# Substitutions in an antibody Fv designed against a Brevibacillus DUF1292 protein

The target was a DUF1292 domain-containing protein from Brevibacillus.

Target sequence: MKFYELHDPYYALIKAPDKNEAIKVYTEHVADDDGTLHEEIREVDRDYALVSFSKGSTEDNEKVPIKEILDDFTKDGSAVLLISRELL

Starting Fv, numbered sequentially along each chain: VH: DVQLQESGPGLVKPSQSLSLTCTVTGYSITSYNYYNWIRQFPGNKLEWMGYIDTYGNIGYNPSLKSRISITRDTSKNQFFLQLNSVTTEDTATYYCAIANPKRKYWGQGTLVTVSA VL: DIVLTQSPTIMSVSPGEKVTLTCSASSSVSTSDMYWYQQKPGSSPKVWIYSTSNLASGVPARFSGSGSGTSYSLTISSMEAEDAASYFCLQTTELPLTFGGGTKLELK

Predicted structure:
Amino acid sequence: MKFYELHDPYYALIKAPDKNEAIKVYTEHVADDDGTLHEEIREVDRDYALVSFSKGSTEDNEKVPIKEILDDFTKDGSAVLLISRELL
Amino acid sequence: DVQLQESGPGLVKPSQSLSLTCTVTGYSITSYNYYNWIRQFPGNKLEWMGYIDTYGNIGYNPSLKSRISITRDTSKNQFFLQLNSVTTEDTATYYCAIANPKRKYWGQGTLVTVSA
Amino acid sequence: DIVLTQSPTIMSVSPGEKVTLTCSASSSVSTSDMYWYQQKPGSSPKVWIYSTSNLASGVPARFSGSGSGTSYSLTISSMEAEDAASYFCLQTTELPLTFGGGTKLELK
Repeated sequence: MKFYELHDPYYALIKAPDKNEAIKVYTEHVADDDGTLHEEIREVDRDYALVSFSKGSTEDNEKVPIKEILDDFTKDGSAVLLISRELL
Repeated sequence: DVQLQESGPGLVKPSQSLSLTCTVTGYSITSYNYYNWIRQFPGNKLEWMGYIDTYGNIGYNPSLKSRISITRDTSKNQFFLQLNSVTTEDTATYYCAIANPKRKYWGQGTLVTVSA
Repeated sequence: DIVLTQSPTIMSVSPGEKVTLTCSASSSVSTSDMYWYQQKPGSSPKVWIYSTSNLASGVPARFSGSGSGTSYSLTISSMEAEDAASYFCLQTTELPLTFGGGTKLELK
């Protein structure tokens, strides 16, 4: 599994086997493709993705156990790991 | 189409716990979302109560922090509110809501009255 | 907490008149994080304007939104009967999420 970031129109960190699948996941769950996603998508290191995932969800002092973070990060299949905070 | 439906007791006695379920149809809660509870008091003031996200991260309104718990069950496509030690000031219409950049959905709301 | 103040609480407007609803924040709100919700009696709130100025799907073009920092507004260029509703601003810049107290817009 590889890890990808997109910033426009909304930020997402995506786990996927390749760029094409990452763009598919982005357009399915985050935002429509305006024709620029292939040029804008960037692969990131696994260590960077894991650290980003562990930080991005913890603003309120309720901390997710490390085991749950690792289980979700390593779970089979493509997934959106982080998304712009469109809370409501 | 996506629907959210709040369910639970409409009447709760003071000092007891209020428990509500949001049942989601037409949309899987395994997609990344923020799952919110919002309430609306008599007089129409809205209060955000808190959220849980797909990965179990939570954020609660500090005004409720000692009394509130938000949880989810992905196998039932449901998420839940528990509010402990209620008083008549907790009488409100309670809404569940789902949000991400692409989608925002609200339930119809359910009135909960706290009365002796 | 960011306090959102909407004034007046009730506004009565004749058909065809311009309407401006205001939302004042106690501290800065990012323009990406300001929302307006419309609510009619018996219904849940519906997102009406997102990220300050973008109309939600199905919202008539007579609506617009603007603002930055601590001052935001929703404008209706020409009041219609169906626009009578309560309007709430919402900020998502910081937790807790906070709504304004709302303005009930009535047809005169």

The structures and binding outcomes here were all computed, and nothing was measured.

## Candidate 1

With VH Y34→N and VL Y35→K, the Fv was predicted to grip the target far worse. VH Y34, in CDR-H1, had rested against target I83, R85 and L87, while VL Y35, in CDR-L1, hydrogen-bonded to target E86. No reliable pose emerged for the variant. Asparagine offers much less surface than tyrosine, but either substitution could have been responsible. The starting design remained the baseline.

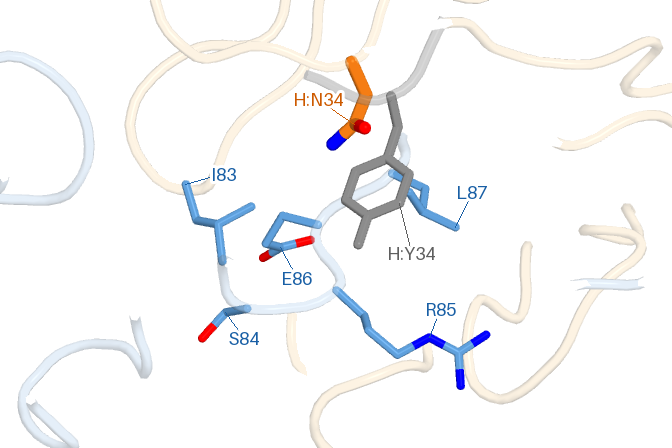
VH Y34→N beside target I83 through L87, with the old side chain gray, the new one orange and target residues blue. The close-ups each come from a single predicted structure, whose polar contacts are dashed; only those that persist from model to model count as bonds in the text.

## Candidate 2

Carrying VH Y34→M, VH I58→R and VL L97→I, the modelled complex appeared far less stable than the baseline, and its geometry was uncertain. Methionine removed the flat ring at VH 34, and isoleucine reshaped a CDR-L3 contact with target L87 and L88. VH I58, in CDR-H2, had only grazed target D60 and E62. Arginine should suit those acids, but any benefit was hidden in this combination.

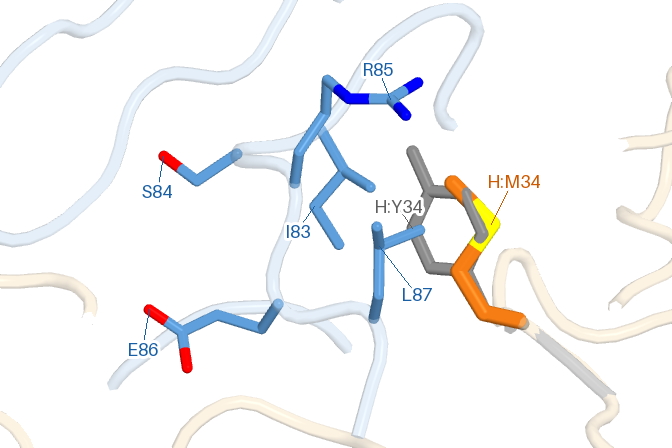
VH Y34→M near target I83 through L87, overlaid on the earlier pose.

## Candidate 3

For VH N57→G and VH I58→T, predicted binding worsened sharply. VH N57 had touched and hydrogen-bonded to target S57, which a glycine cannot do through a side chain. Glycine may also have loosened CDR-H2, although there was no trustworthy structure to check this against.

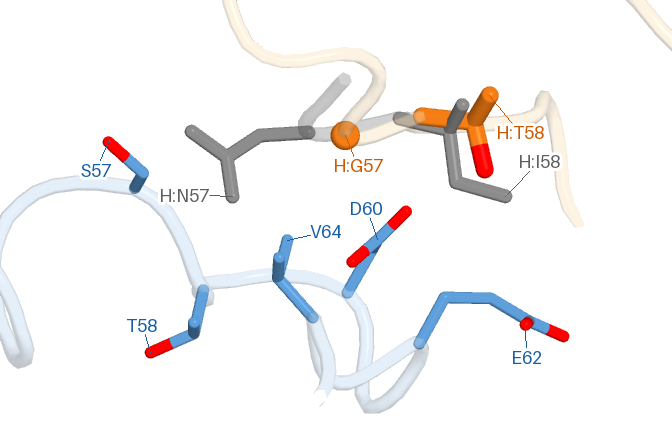
VH N57→G and I58→T near target S57, D60 and E62, overlaid on the earlier pose.

## Candidate 4

With VH Y51→L and VH I58→V, the computed grip was far weaker, and the Fv found no convincing placement. VH Y51, in CDR-H2, had lain against target L87. Since VH I58 made so little contact, the lost ring was the likelier cause, though it was not tested alone.

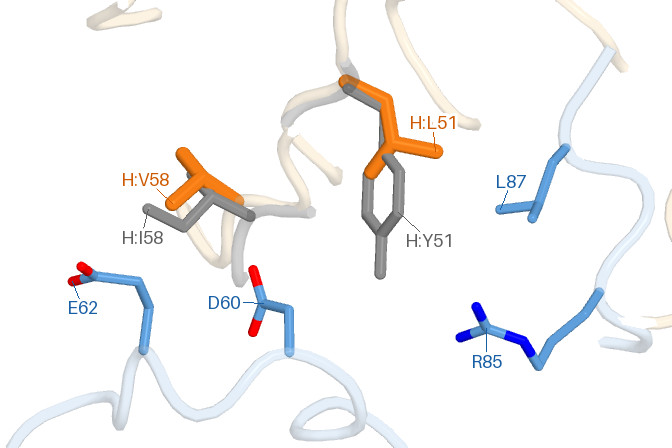
VH Y51→L and I58→V with target D60, E62, R85 and L87, overlaid on the earlier pose.

## Candidate 5

Carrying VH Y55→D and VH A99→I, the complex was predicted to be far less stable, with no dependable pose. VH Y55, in CDR-H2, had contacted target F53, D72 and L81 and hydrogen-bonded to the backbone of target V80. Aspartate would put a negative charge near both hydrophobic side chains and another acid. In CDR-H3, isoleucine may have crowded target L88, which the small VH A99 had touched.

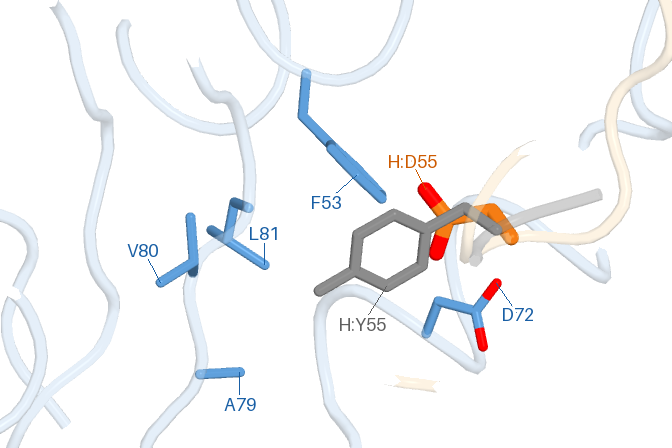
VH Y55→D near target F53, D72, V80 and L81, overlaid on the earlier pose.

## Candidate 6

For VH Y34→W and VH I58→K, predicted binding improved. Tryptophan kept the tyrosine's contacts with target I83, R85 and L87 and also reached S84 and E86, covering more of the target's C-terminal loop. Lysine only brushed target E59, D60 and E62, but its charge complemented that acidic patch. Either could have helped, and both were carried into the new baseline.

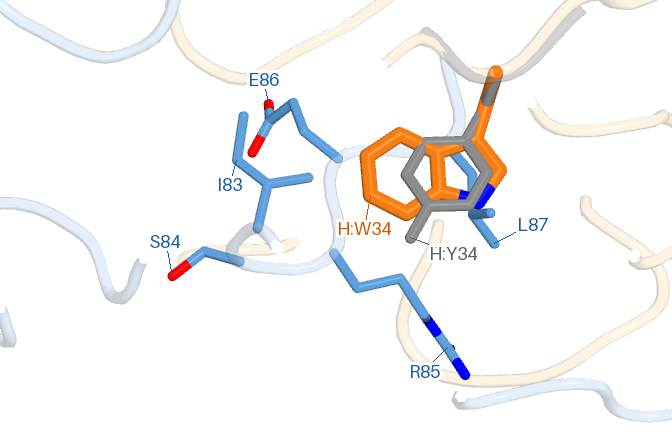
VH Y34→W alongside target I83, S84, R85, E86 and L87.

## Candidate 7

With VH N100→R, P101→G and K104→G, the Fv was expected to hold the target far more weakly, and it could not be placed reliably. In CDR-H3, VH P101 had sat against target Y10, I83 and E86, and VH K104 had touched target L88 and formed a salt bridge with E86. Glycines would remove those side chains and probably make the loop floppier. VH N100 had made only glancing contact.

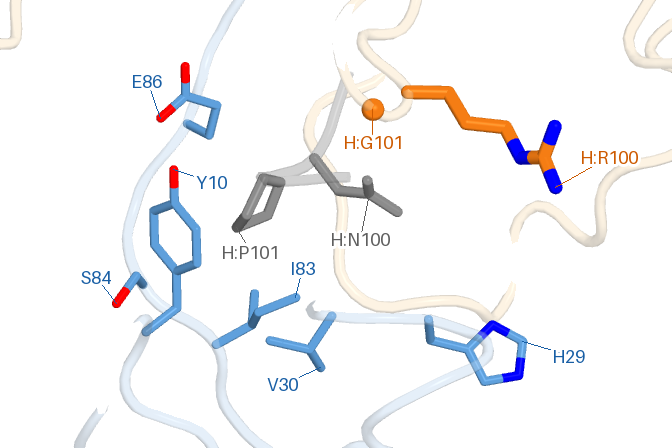
VH P101→G and N100→R near target Y10, H29, I83 and E86, overlaid on the earlier pose.

## Candidate 8

Carrying VH Y32→L and VH N57→L, the modelled complex appeared far less stable. VH Y32, in CDR-H1, had lain along the target strand from V80 to I83, and leucine no longer reached L81. VH L57 made closer contact than the asparagine had, with target E62 and V64, and VH K102 gained a backbone hydrogen bond to target V30.

However, the hydrogen bonds from VH Y55 and R103 to the backbones of target V80 and E28, respectively, disappeared. The new contacts apparently did not make up for the losses.

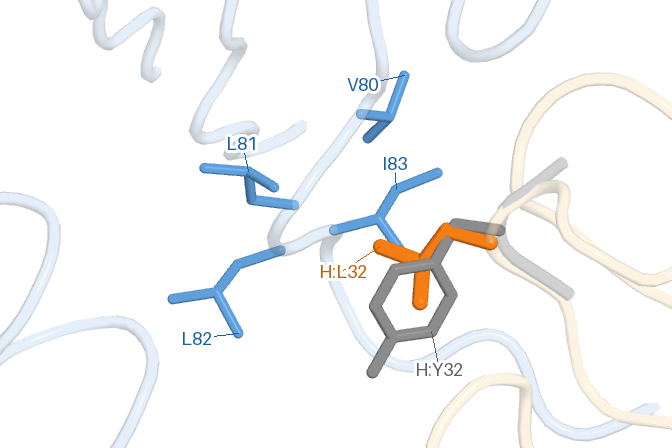
VH Y32→L against target V80, L81, L82 and I83.

## Candidate 9

For VH N57→L, P101→W and K104→Q, computed binding fell steeply, leaving no credible pose. Tryptophan may have been too bulky for the proline's place among target Y10, I83 and E86. Glutamine, being neutral, could not keep the salt bridge with target E86. The share due to VH L57 was unknown.

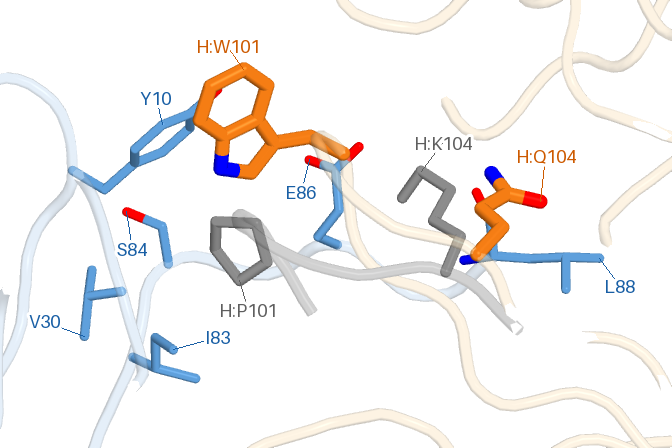
VH P101→W and K104→Q near target Y10, I83, E86 and L88, overlaid on the earlier pose.

## Candidate 10

With VH N36→L, P101→Y and K102→Y, the predicted grip was far worse and the binding mode unresolved. VH N36, in CDR-H1, had touched target L88 and hydrogen-bonded to the backbone of L87. VH K102 had contacted target H29 and V30, bonded to the T27 backbone and formed a salt bridge with D32. The substitutions gave up the asparagine's amide, the lysine's charge and the proline's constraint together, so no single cause stood out.

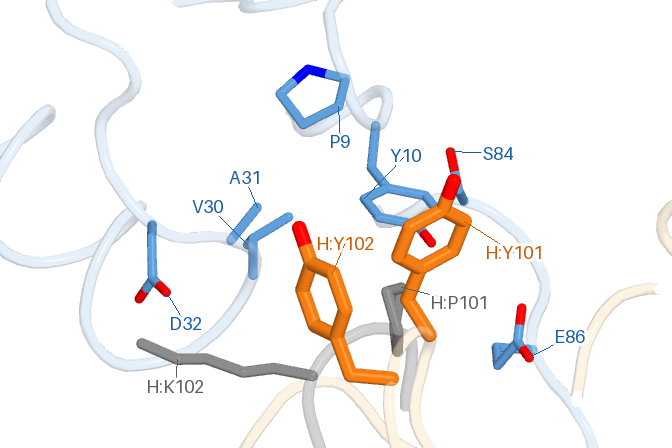
VH K102→Y and P101→Y near target Y10, V30, D32 and E86, overlaid on the earlier pose.

## Candidate 11

Carrying VH W34→M and VH Y55→V, the complex looked far less stable in the prediction and had no well-defined pose. Both substitutions removed aromatic rings, one from target I83 through L87 and the other from target F53, D72, V80 and L81. Valine also lacked a hydroxyl for bonding to the target V80 backbone. Hydrophobicity alone was apparently not enough at one or both sites.

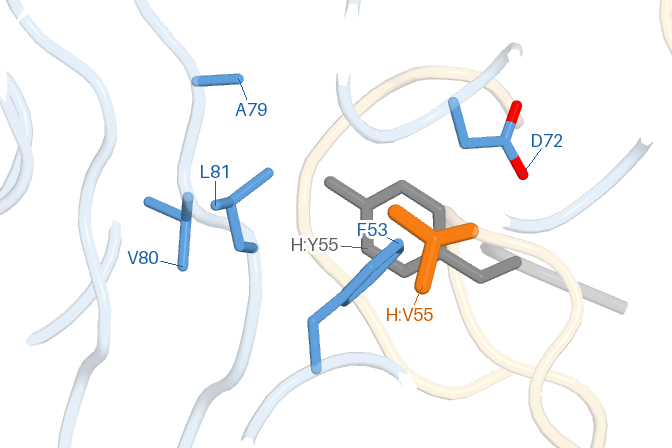
VH Y55→V with target F53, D72, A79, V80 and L81.

## Candidate 12

For VH Y55→R and VH R103→L, predicted binding dropped heavily, and the pose was unreliable. Arginine might in principle pair with target D72, but it is a poor shape substitute for a ring beside target F53 and L81. Leucine at VH 103 had no polar side-chain group to offer the backbone of target E28, where the arginine had hydrogen-bonded.

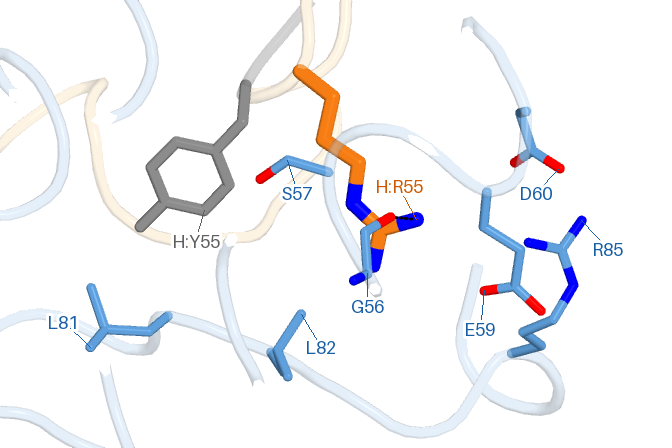
VH Y55→R with target G56, S57, E59, D60, L81, L82 and R85.

## Candidate 13

With VH P101→L and K102→Q, the Fv was modelled as gripping far worse, without a dependable placement. Leucine kept VH 101 nonpolar but lacked proline's rigidity, while glutamine could hydrogen-bond but could not form the salt bridge with target D32. Small, aromatic and aliphatic replacements for VH P101 had now all fared badly, though always alongside the loss of a CDR-H3 lysine.

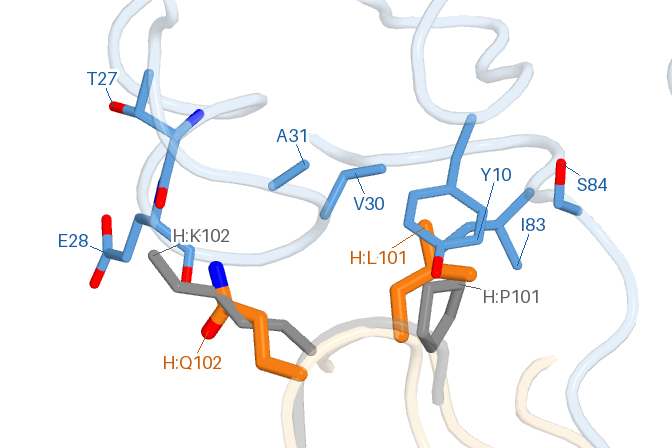
VH P101→L and K102→Q near target Y10, T27, V30 and I83, overlaid on the earlier pose.

## Candidate 14

Carrying VH W34→F, VH Y60→V and VL S51→R, the predicted complex appeared more stable than the baseline. Phenylalanine gave up target S84 but retained I83, R85, E86 and L87. In CDR-L2, where serine had made no lasting contact, VL R51 reached target Y10 and formed a salt bridge with E86. VH Y51 also gained a hydrogen bond to target R85, while VH 60 had no consistent contact before or after.

The arginine offered the most visible explanation, although it was not isolated. All three substitutions joined the baseline.

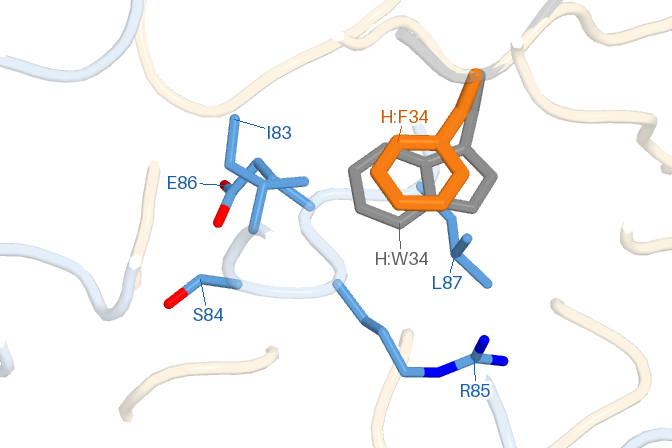
VH W34→F beside target I83, S84, R85, E86 and L87.

## Candidate 15

For VH S31→R and VH Y32→F, computed binding worsened greatly. Arginine still touched target H29 but lost the serine's hydrogen bond to it. VH F32 no longer held the target strand from V80 to I83, and a baseline salt bridge between VH K58 and target E62 vanished. Such widespread changes suggested a shifted pose, which could have come from the bulky arginine or the missing hydroxyl.

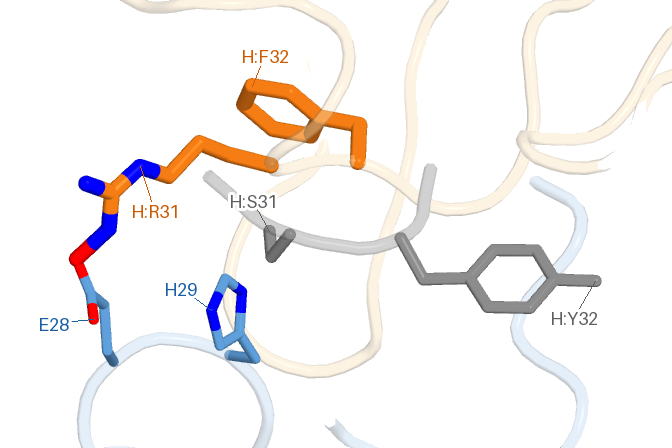
VH Y32→F and S31→R near target E28 and H29, with the old binder overlaid on the new pose.

## Candidate 16

With VH S31→A and VH N33→Y, the Fv was predicted to grip better. Alanine stayed against target H29 without the serine's hydrogen bond, so that bond appeared dispensable. VH 33 made no persistent contact as either residue, and the substituted side chains did not directly explain the gain. Nearby, VH T30 picked up contacts with target V25, H29 and A79, perhaps because CDR-H1 settled differently. This candidate became the baseline.

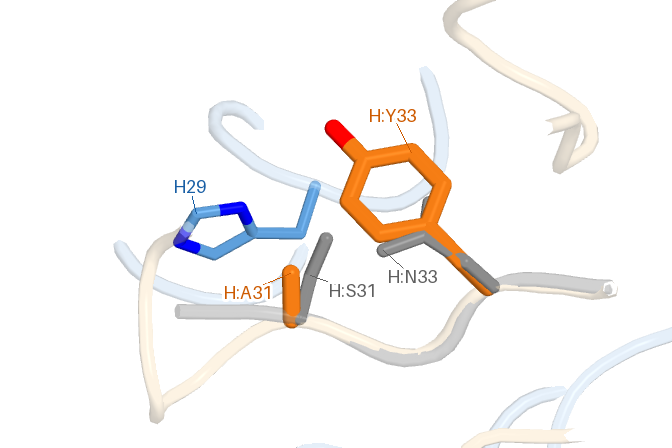
VH S31→A and N33→Y shown with target H29.

## Candidate 17

Carrying VH F34→I and VL L95→V, the modelled complex appeared far less stable. Isoleucine kept only target L87, losing I83, R85 and E86, which fitted a need for a broad ring there. In CDR-L3, the shorter valine lost the leucine's contact with target E59. VH T30 also came away from target V25, H29 and A79.

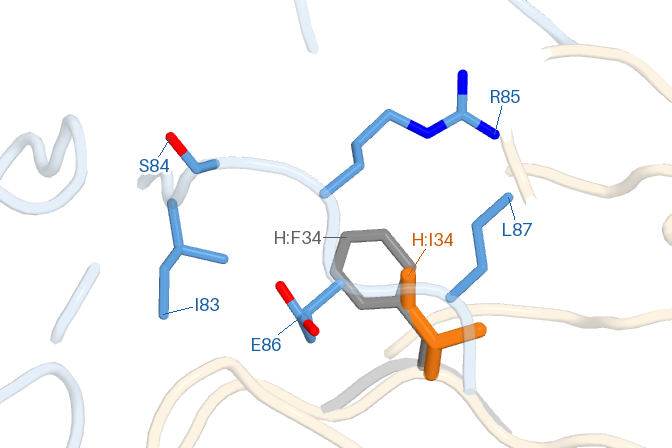
VH F34→I beside target I83 through L87.

## Candidate 18

For VH F34→Y, VH K58→I and VL R51→S, each restoring a starting residue, predicted binding declined sharply. Tyrosine retained target R85, E86 and L87 but missed I83. Isoleucine lost the salt bridge with target E62 and the backbone hydrogen bond to D60. Serine gave up the arginine's contact and hydrogen bond with target Y10, and VH T30 slipped off target A79. This supported the three baseline residues as a group without separating their contributions.

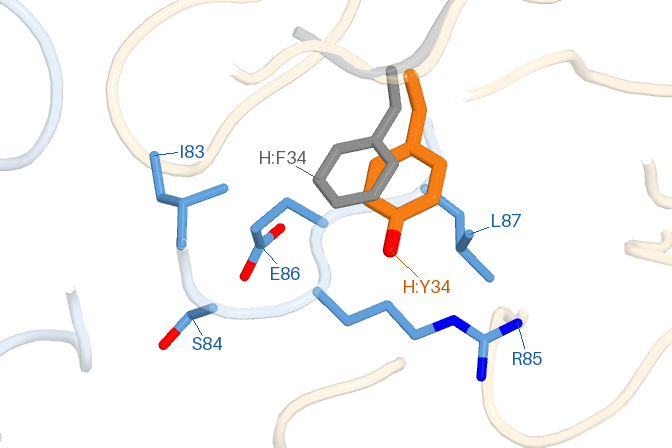
VH F34→Y beside target I83 through L87.

## The final design and what the target wants

Candidate 16 was the best overall, with a confidently modelled interface and far better predicted binding than the start. It carried VH S31→A, N33→Y, Y34→F, I58→K and Y60→V, plus VL S51→R.

Final sequence: VH: DVQLQESGPGLVKPSQSLSLTCTVTGYSITAYYFYNWIRQFPGNKLEWMGYIDTYGNKGVNPSLKSRISITRDTSKNQFFLQLNSVTTEDTATYYCAIANPKRKYWGQGTLVTVSA VL: DIVLTQSPTIMSVSPGEKVTLTCSASSSVSTSDMYWYQQKPGSSPKVWIYRTSNLASGVPARFSGSGSGTSYSLTISSMEAEDAASYFCLQTTELPLTFGGGTKLELK

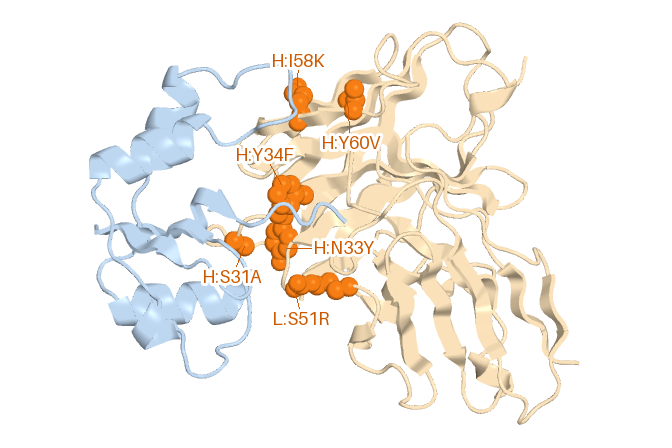
The final complex, with the target pale blue, the binder pale orange and side chains that differ from the start as orange spheres.

The predictions favored aromatic cover for the target's C-terminal strand and loop: tyrosines at VH 32 and 55 along target V80 to I83, a ring at VH 34, and VH Y51 against target R85 and L87. Phenylalanine or tryptophan at VH 34 featured in improved designs. Target L88 sat among VH N36, I38, A99 and W106 and VL L90, L97 and F99, a largely hydrophobic pocket that was only partly probed.

Around that core, the models favored positive charge facing acids, with VH K58 at target E62, VH K102 at D32 and VH K104 at E86. They also kept hydrogen bonds from VH N36 and R103 to the target backbone, from VL Y35 to target E86 and from VL R51 to target Y10. A compact proline at VH 101 and a small residue at VH 31 appeared to suit their sites.

Since every substitution came with others, these preferences remain inferences. The predictions argued against trading the interface rings for aliphatic or charged side chains, neutralizing the CDR-H3 lysines, and replacing VH P101.